# Fitting a helical minibinder to a DC-UbP/UBTD2 domain

How do you grip a helical surface that sets small alanines and serines among larger hydrophobic and charged side chains? A binder has to cover the nonpolar parts while making up for any water it strips from the polar ones. That is the problem at this site on a DC-UbP/UBTD2 N-terminal domain-containing protein from Rhynchospora.

Target sequence: MGCAGSTPSGAEETPKKLRKPKPWKHTEAITVEQLRQMRDEFWDTSPHYGGRKEIWDALKAATEADLSLAQAIIDSAGIIVSNPDLSLCYDALGNKYELPKFVLSEPTNLIRDS

Starting 65-residue binder: NHHHHEEEEEIREYIRFLIRLLPNLIKYAAENIDDPEERMRMIMRAIEALLQMLIEFLRRKAQQQ

Here is the predicted structure of the unmutated complex.
């Protein structure tokens, strides 16, 4: 005879829950300053090719925040997340926002003595 | 000049976005964080992030003039 216990169902999490990006290694080690310059160039140029400036800025704020604040920003801004690491998102108008690894996280071979 | 009208509308849309974002963040914190101190810390960090967005946006617009 098995146990007769039943457990109430738990709430299912939505597919929008963010997670940390997987670790990645750049093809060559780069310095903190080089990474900063790559990121600045990305954020400065991407809005010229599409999307809305306020959504780009909200995404930047999310990538710079810890996970809990990032989740709050994304949900509050109405950003539609296709990839939980924020690499692919949309706004309510259907504009696409693709974020490369180097804005999402630091590479494992980052040189910190810049 | 009618071209200035488009820029003014862009500025208004950006500011309206930020104004709507803050109460949504407060609602998010109230609905998802039970600990009052953790909730307040989230709200304070969110406000800091929004202020940085606004300051940088206004700085860029001032330099375009």

All structures and binding outcomes here are computed predictions, not experimental findings. Each round mutates the best design so far and is compared with it, and only improvements carry forward.

## Round 1: M42S

Following M42S, the target is predicted to be bound far worse than by the starting design. M42, on binder helix 2, rests against target S68 and L69, whereas serine makes no lasting contact. It is probably too short and polar to cover that patch. Binder Y14 also loses its packing against target K53.

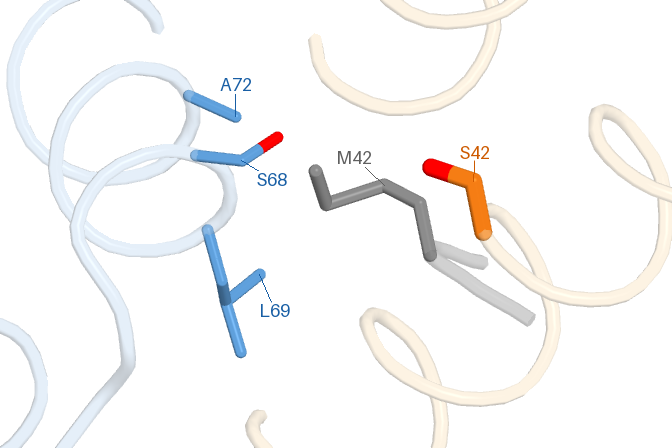
M42S beside target S68, L69 and A72, with the old side chain gray, the new one orange and target residues blue. These views use one predicted model apiece and draw its polar contacts as dashes; the text counts only contacts that most of the models share.

## Round 2: F17R + N24H + M53K

The modelled binding outlook for F17R + N24H + M53K is strongly negative. Originally, binder F17 covers target E54, I55, A58 and A77, binder M53 meets target D57 and A58, and binder N24 hydrogen-bonds to target S76. The variant cannot be placed reliably. Burying charges near target A58 may be costly despite the neighbouring acids, but no mutation is isolated.

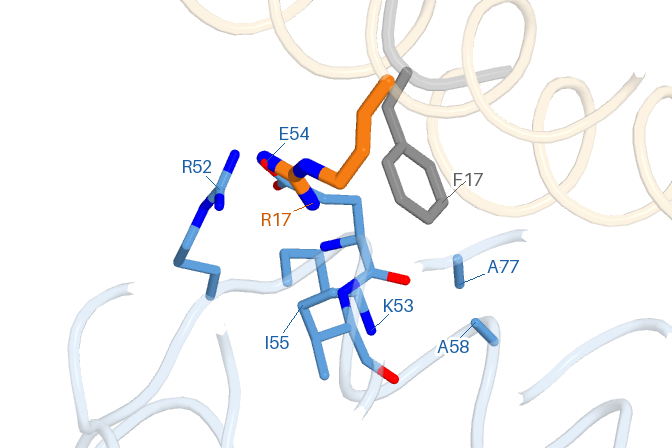
F17R laid onto the earlier pose, near target E54, I55, A58 and A77.

## Round 3: L25R + Y28L + M42Q

L25R + Y28L + M42Q is predicted to render the binder far less potent. On binder helix 1, L25 normally touches target A72, I73 and S76, while Y28 lies across target Q71, A72 and D75. No trustworthy pose emerges. Adding charge, removing a ring and making binder position 42 polar plausibly spoil this shared packing surface.

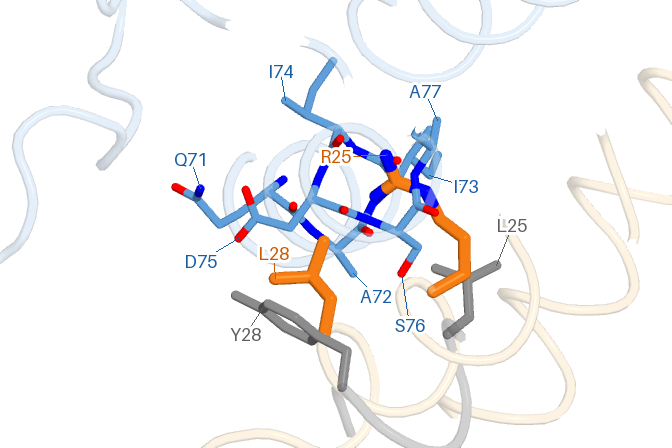
L25R and Y28L laid onto the earlier pose, along target Q71 through A77.

## Round 4: F17Y + L25I + R45K

Following F17Y + L25I + R45K, predicted binding is about the same, so the starting design stays. Binder Y17 gains a hydrogen bond to the backbone of target E54 but gives up target I55, A58 and A77. Binder I25 packs against target A72 alone, and binder K45 preserves the salt bridge to target D66. Gains and losses may cancel.

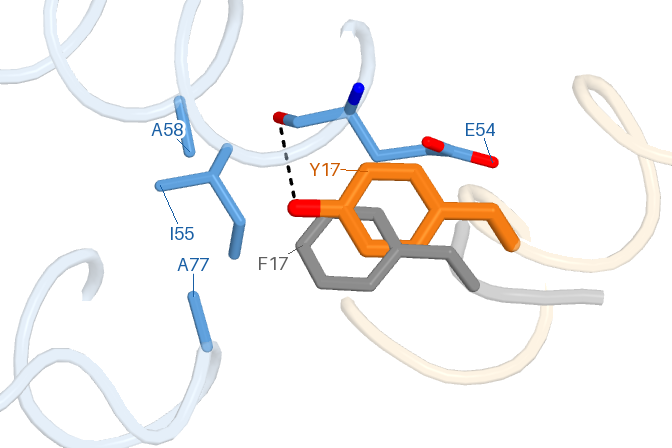
F17Y beside target E54, I55, A58 and A77.

## Round 5: N24S + A46V + M53H

For N24S + A46V + M53H, the computed binding outlook is negative. Binder V46 gains packing against target L69, A72 and I73, but binder S24 lacks the hydrogen bonds to target S76. Binder H53 leaves target A58 and hydrogen-bonds to target D57, which loses its bond to binder Y14. The losses seem to outweigh the added contacts.

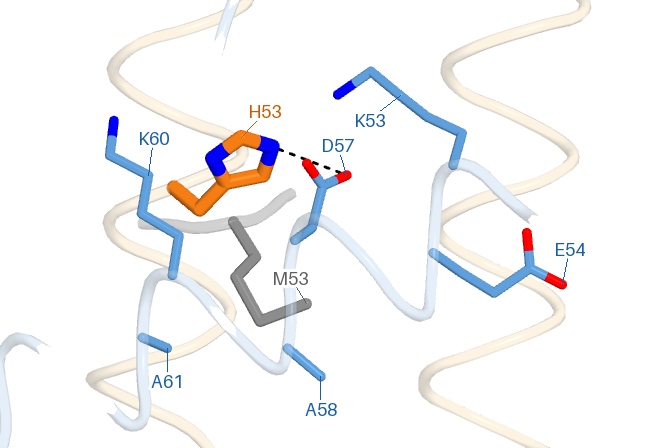
M53H near target D57, A58 and A61.

## Round 6: L25I

L25I renders the binder more potent in the prediction and carries forward. Isoleucine keeps the packing against target A72 and I73 and the backbone hydrogen bond to target S76, though it stops packing against that serine. The contacts alone don't explain the gain; the branched shape may simply fit better. This suggests that its companions in round 4 masked a benefit.

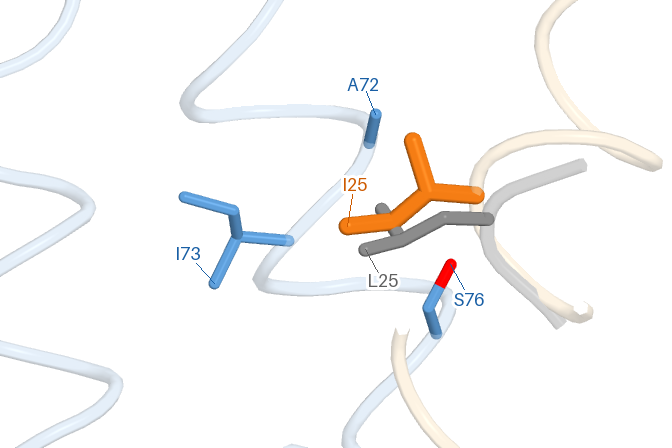
L25I beside target A72, I73 and S76.

## Round 7: E13S + Y14F + K61R

Following E13S + Y14F + K61R, the target is expected to be bound far worse than by the best design so far, and the pose becomes uncertain. E13S removes a like charge near target E54, and binder K61 has no regular partner to lose. Y14F deletes the hydroxyl available to bond with target D57, making it a plausible but unproven culprit.

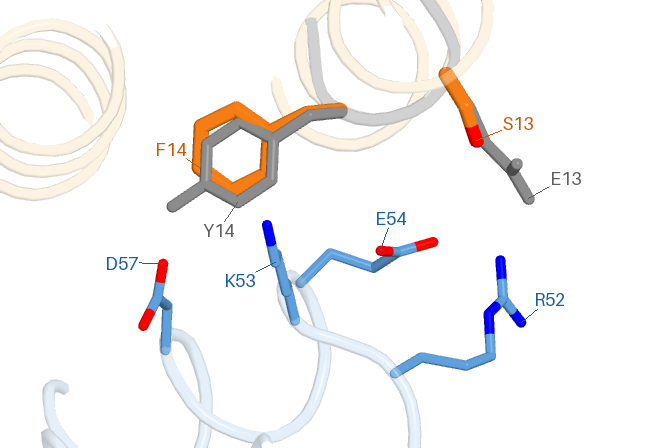
Y14F and E13S laid onto the earlier pose, near target K53, E54 and D57.

## Round 8: N1S

The predicted binding outlook for N1S is neutral, and it is not kept. Neither side chain at the binder's N-terminus engages the target, which probably explains the indifference.

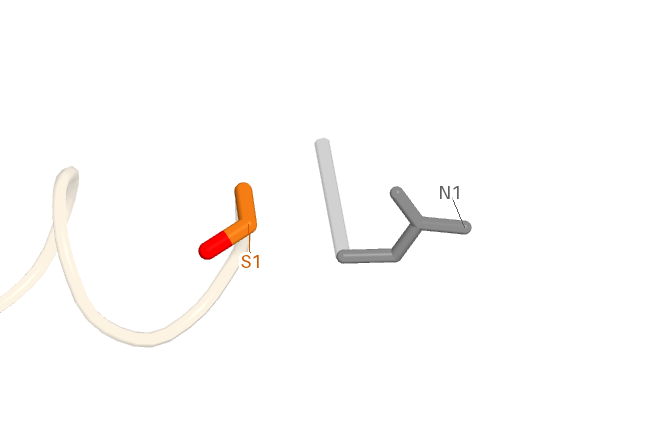
N1S with the old binder laid onto the new pose and no target residue close enough to draw.

## Round 9: R45E + A46Y + R60D

R45E + A46Y + R60D makes modelled binding far weaker, leaving no dependable pose. All three sit on binder helix 2. R45E puts an acid in place of the salt-bridge partner of target D66, and R60D adds another near target D44 and D57. Repulsion is a likely contributor, and tyrosine may crowd target L69, which the alanine only grazes.

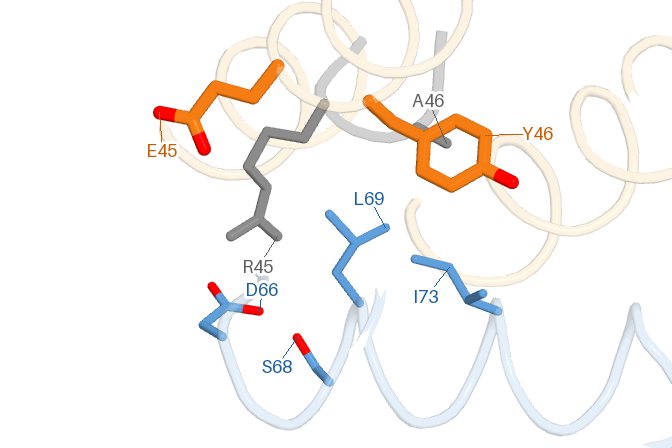
A46Y and R45E near target D66, S68, L69 and I73.

## Round 10: N24H + M42Y + R45F

Following N24H + M42Y + R45F, predicted binding is far worse. The original side chains supply, respectively, hydrogen bonding to target S76, packing against target S68, L69 and A72, and the salt bridge to target D66. Phenylalanine cannot form that bridge, and the rings may fit poorly, but the variant's placement is too uncertain to tell.

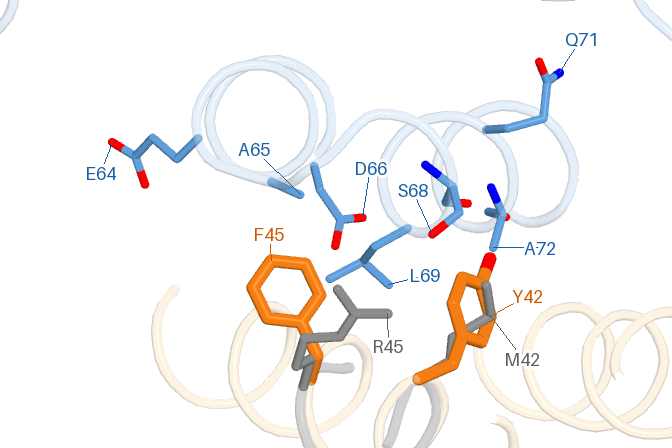
M42Y and R45F laid onto the earlier pose, near target D66, S68, L69 and A72.

## Round 11: H5E + F17W + E31R

The computed binding outlook for H5E + F17W + E31R is positive, and all three carry forward. Binder W17 lies against target E54 and A58, giving up target I55 and A77. Elsewhere, binder E56 gains a salt bridge to target K60, and binder F57 meets target K53. The larger ring may shift how the binder sits. Binder positions 5 and 31 hold no contact, but their charge changes could also contribute.

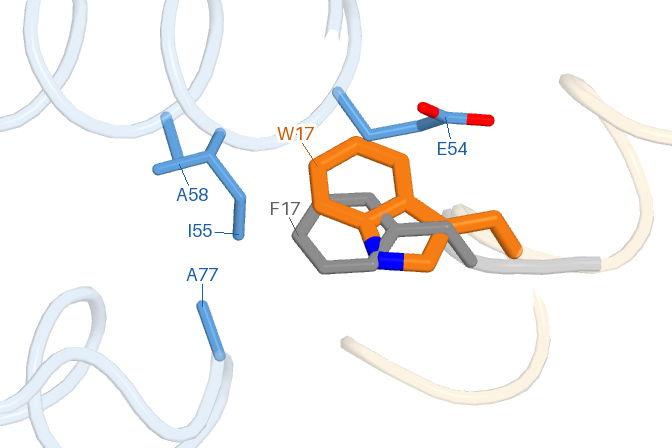
F17W beside target E54, I55, A58 and A77.

## Round 12: L21T + N24L + A46I

L21T + N24L + A46I is expected to leave the binder far less potent, and no reliable complex emerges. Threonine shortens the side chain covering target S76 and A77, leucine lacks the amide that bonds to target S76, and isoleucine adds bulk beside target L69. A disrupted fit around that serine is one reasonable explanation.

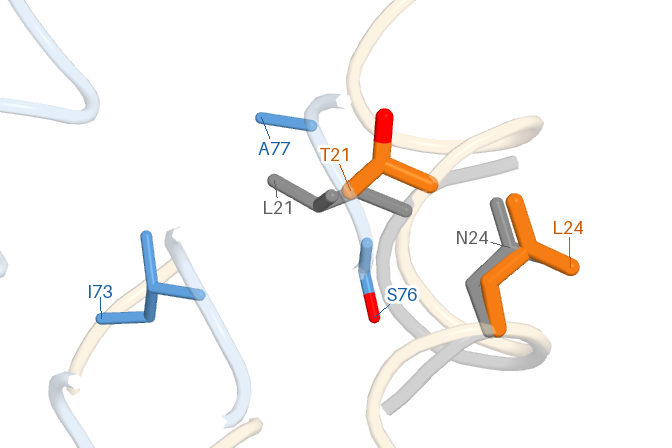
L21T and N24L near target I73, S76 and A77.

## Round 13: E37S + M42L + Q64E

Following E37S + M42L + Q64E, the target is predicted to be bound better, making this the best design so far. Binder L42 retains target L69 and A72 while releasing target S68, and binder Y14 slips off target K53. Leucine may offer hydrophobic cover with less flexibility to lose than methionine. Binder positions 37 and 64 have no stable target partners, though their contribution cannot be excluded.

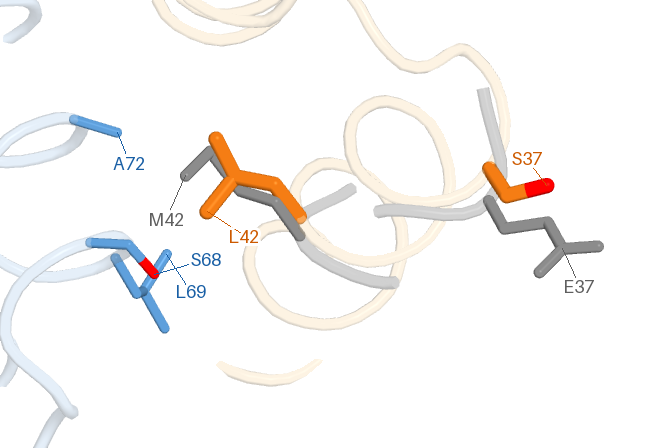
M42L and E37S, shown with target S68, L69 and A72.

## Round 14: L21K + N24Q + Y28F

For L21K + N24Q + Y28F, the modelled binding outlook is negative. Binder F28 keeps tyrosine's packing partners, while binder K21 hydrogen-bonds to the backbone of target S76 but leaves target A77. Binder positions 24 and 25 both lose their hydrogen bonds to target S76, and binder W17 loses target A58. Lysine's new bond apparently cannot compensate.

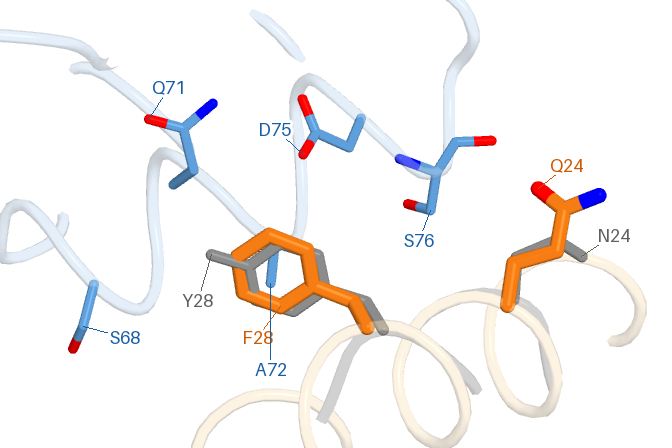
Y28F and N24Q near target Q71, A72, D75 and S76.

## Round 15: E7I

E7I is predicted to make the binder neither more nor less potent, and is set aside. This position early in binder helix 1 makes no persistent target contact either way, so the added hydrophobicity presumably goes unused.

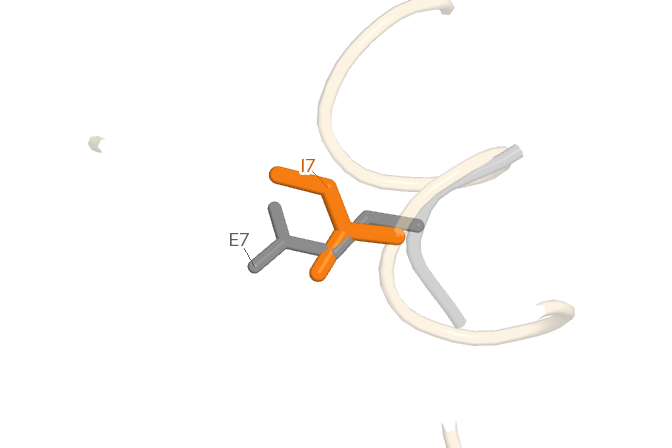
E7I, with no target residue near enough to show.

## Round 16: E9R

Following E9R, expected binding matches that of the best design so far, which stays unchanged. Neither residue at this helix 1 position engages the target, consistent with the charge reversal mattering little.

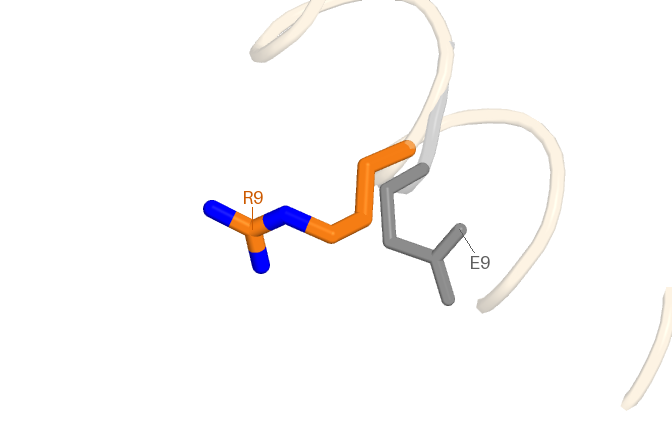
E9R, with no target residue within drawing range.

## The overall best design

The round 13 design, carrying H5E + F17W + L25I + E31R + E37S + M42L + Q64E, is predicted to bind far better than the start, with a confidently modelled interface.

Final sequence: NHHHEEEEEEIREYIRWLIRLLPNIIKYAARNIDDPSERMRLIMRAIEALLQMLIEFLRRKAQEQ

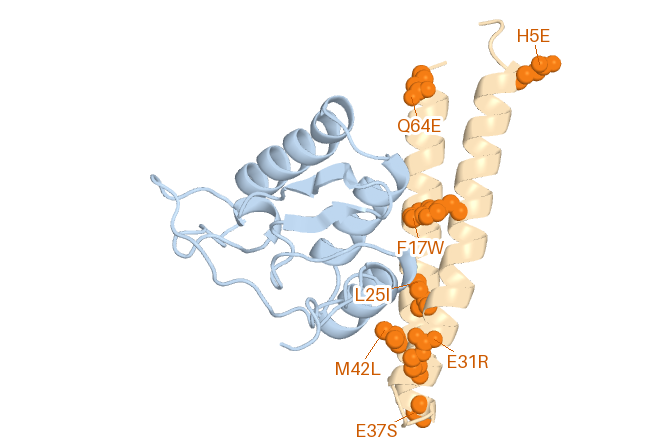
The final complex, with the target pale blue, the binder pale orange and side chains that differ from the start as orange spheres.

## What this target wants

On binder helix 1, the predictions favor aromatic and aliphatic packing supported by hydrogen bonds. Y14 bonds to target D57, W17 covers target E54 and A58, and Y28 spans target Q71, A72 and D75. Around target S76, the binder uses L21 for packing, the N24 amide for hydrogen bonding, and I25, the only improvement traced to a single mutation.

On binder helix 2, they favor leucine at 42 against target L69 and A72, methionine at 53 over target D57, A58 and A61, and positive charges at 45 and 60 facing target D66 and D57.

They disfavor serine at binder position 42. Combined mutations also argue, less directly, against charging the packing positions, removing hydrogen-bond partners for target D57 or S76, and pointing acids at the target's aspartates.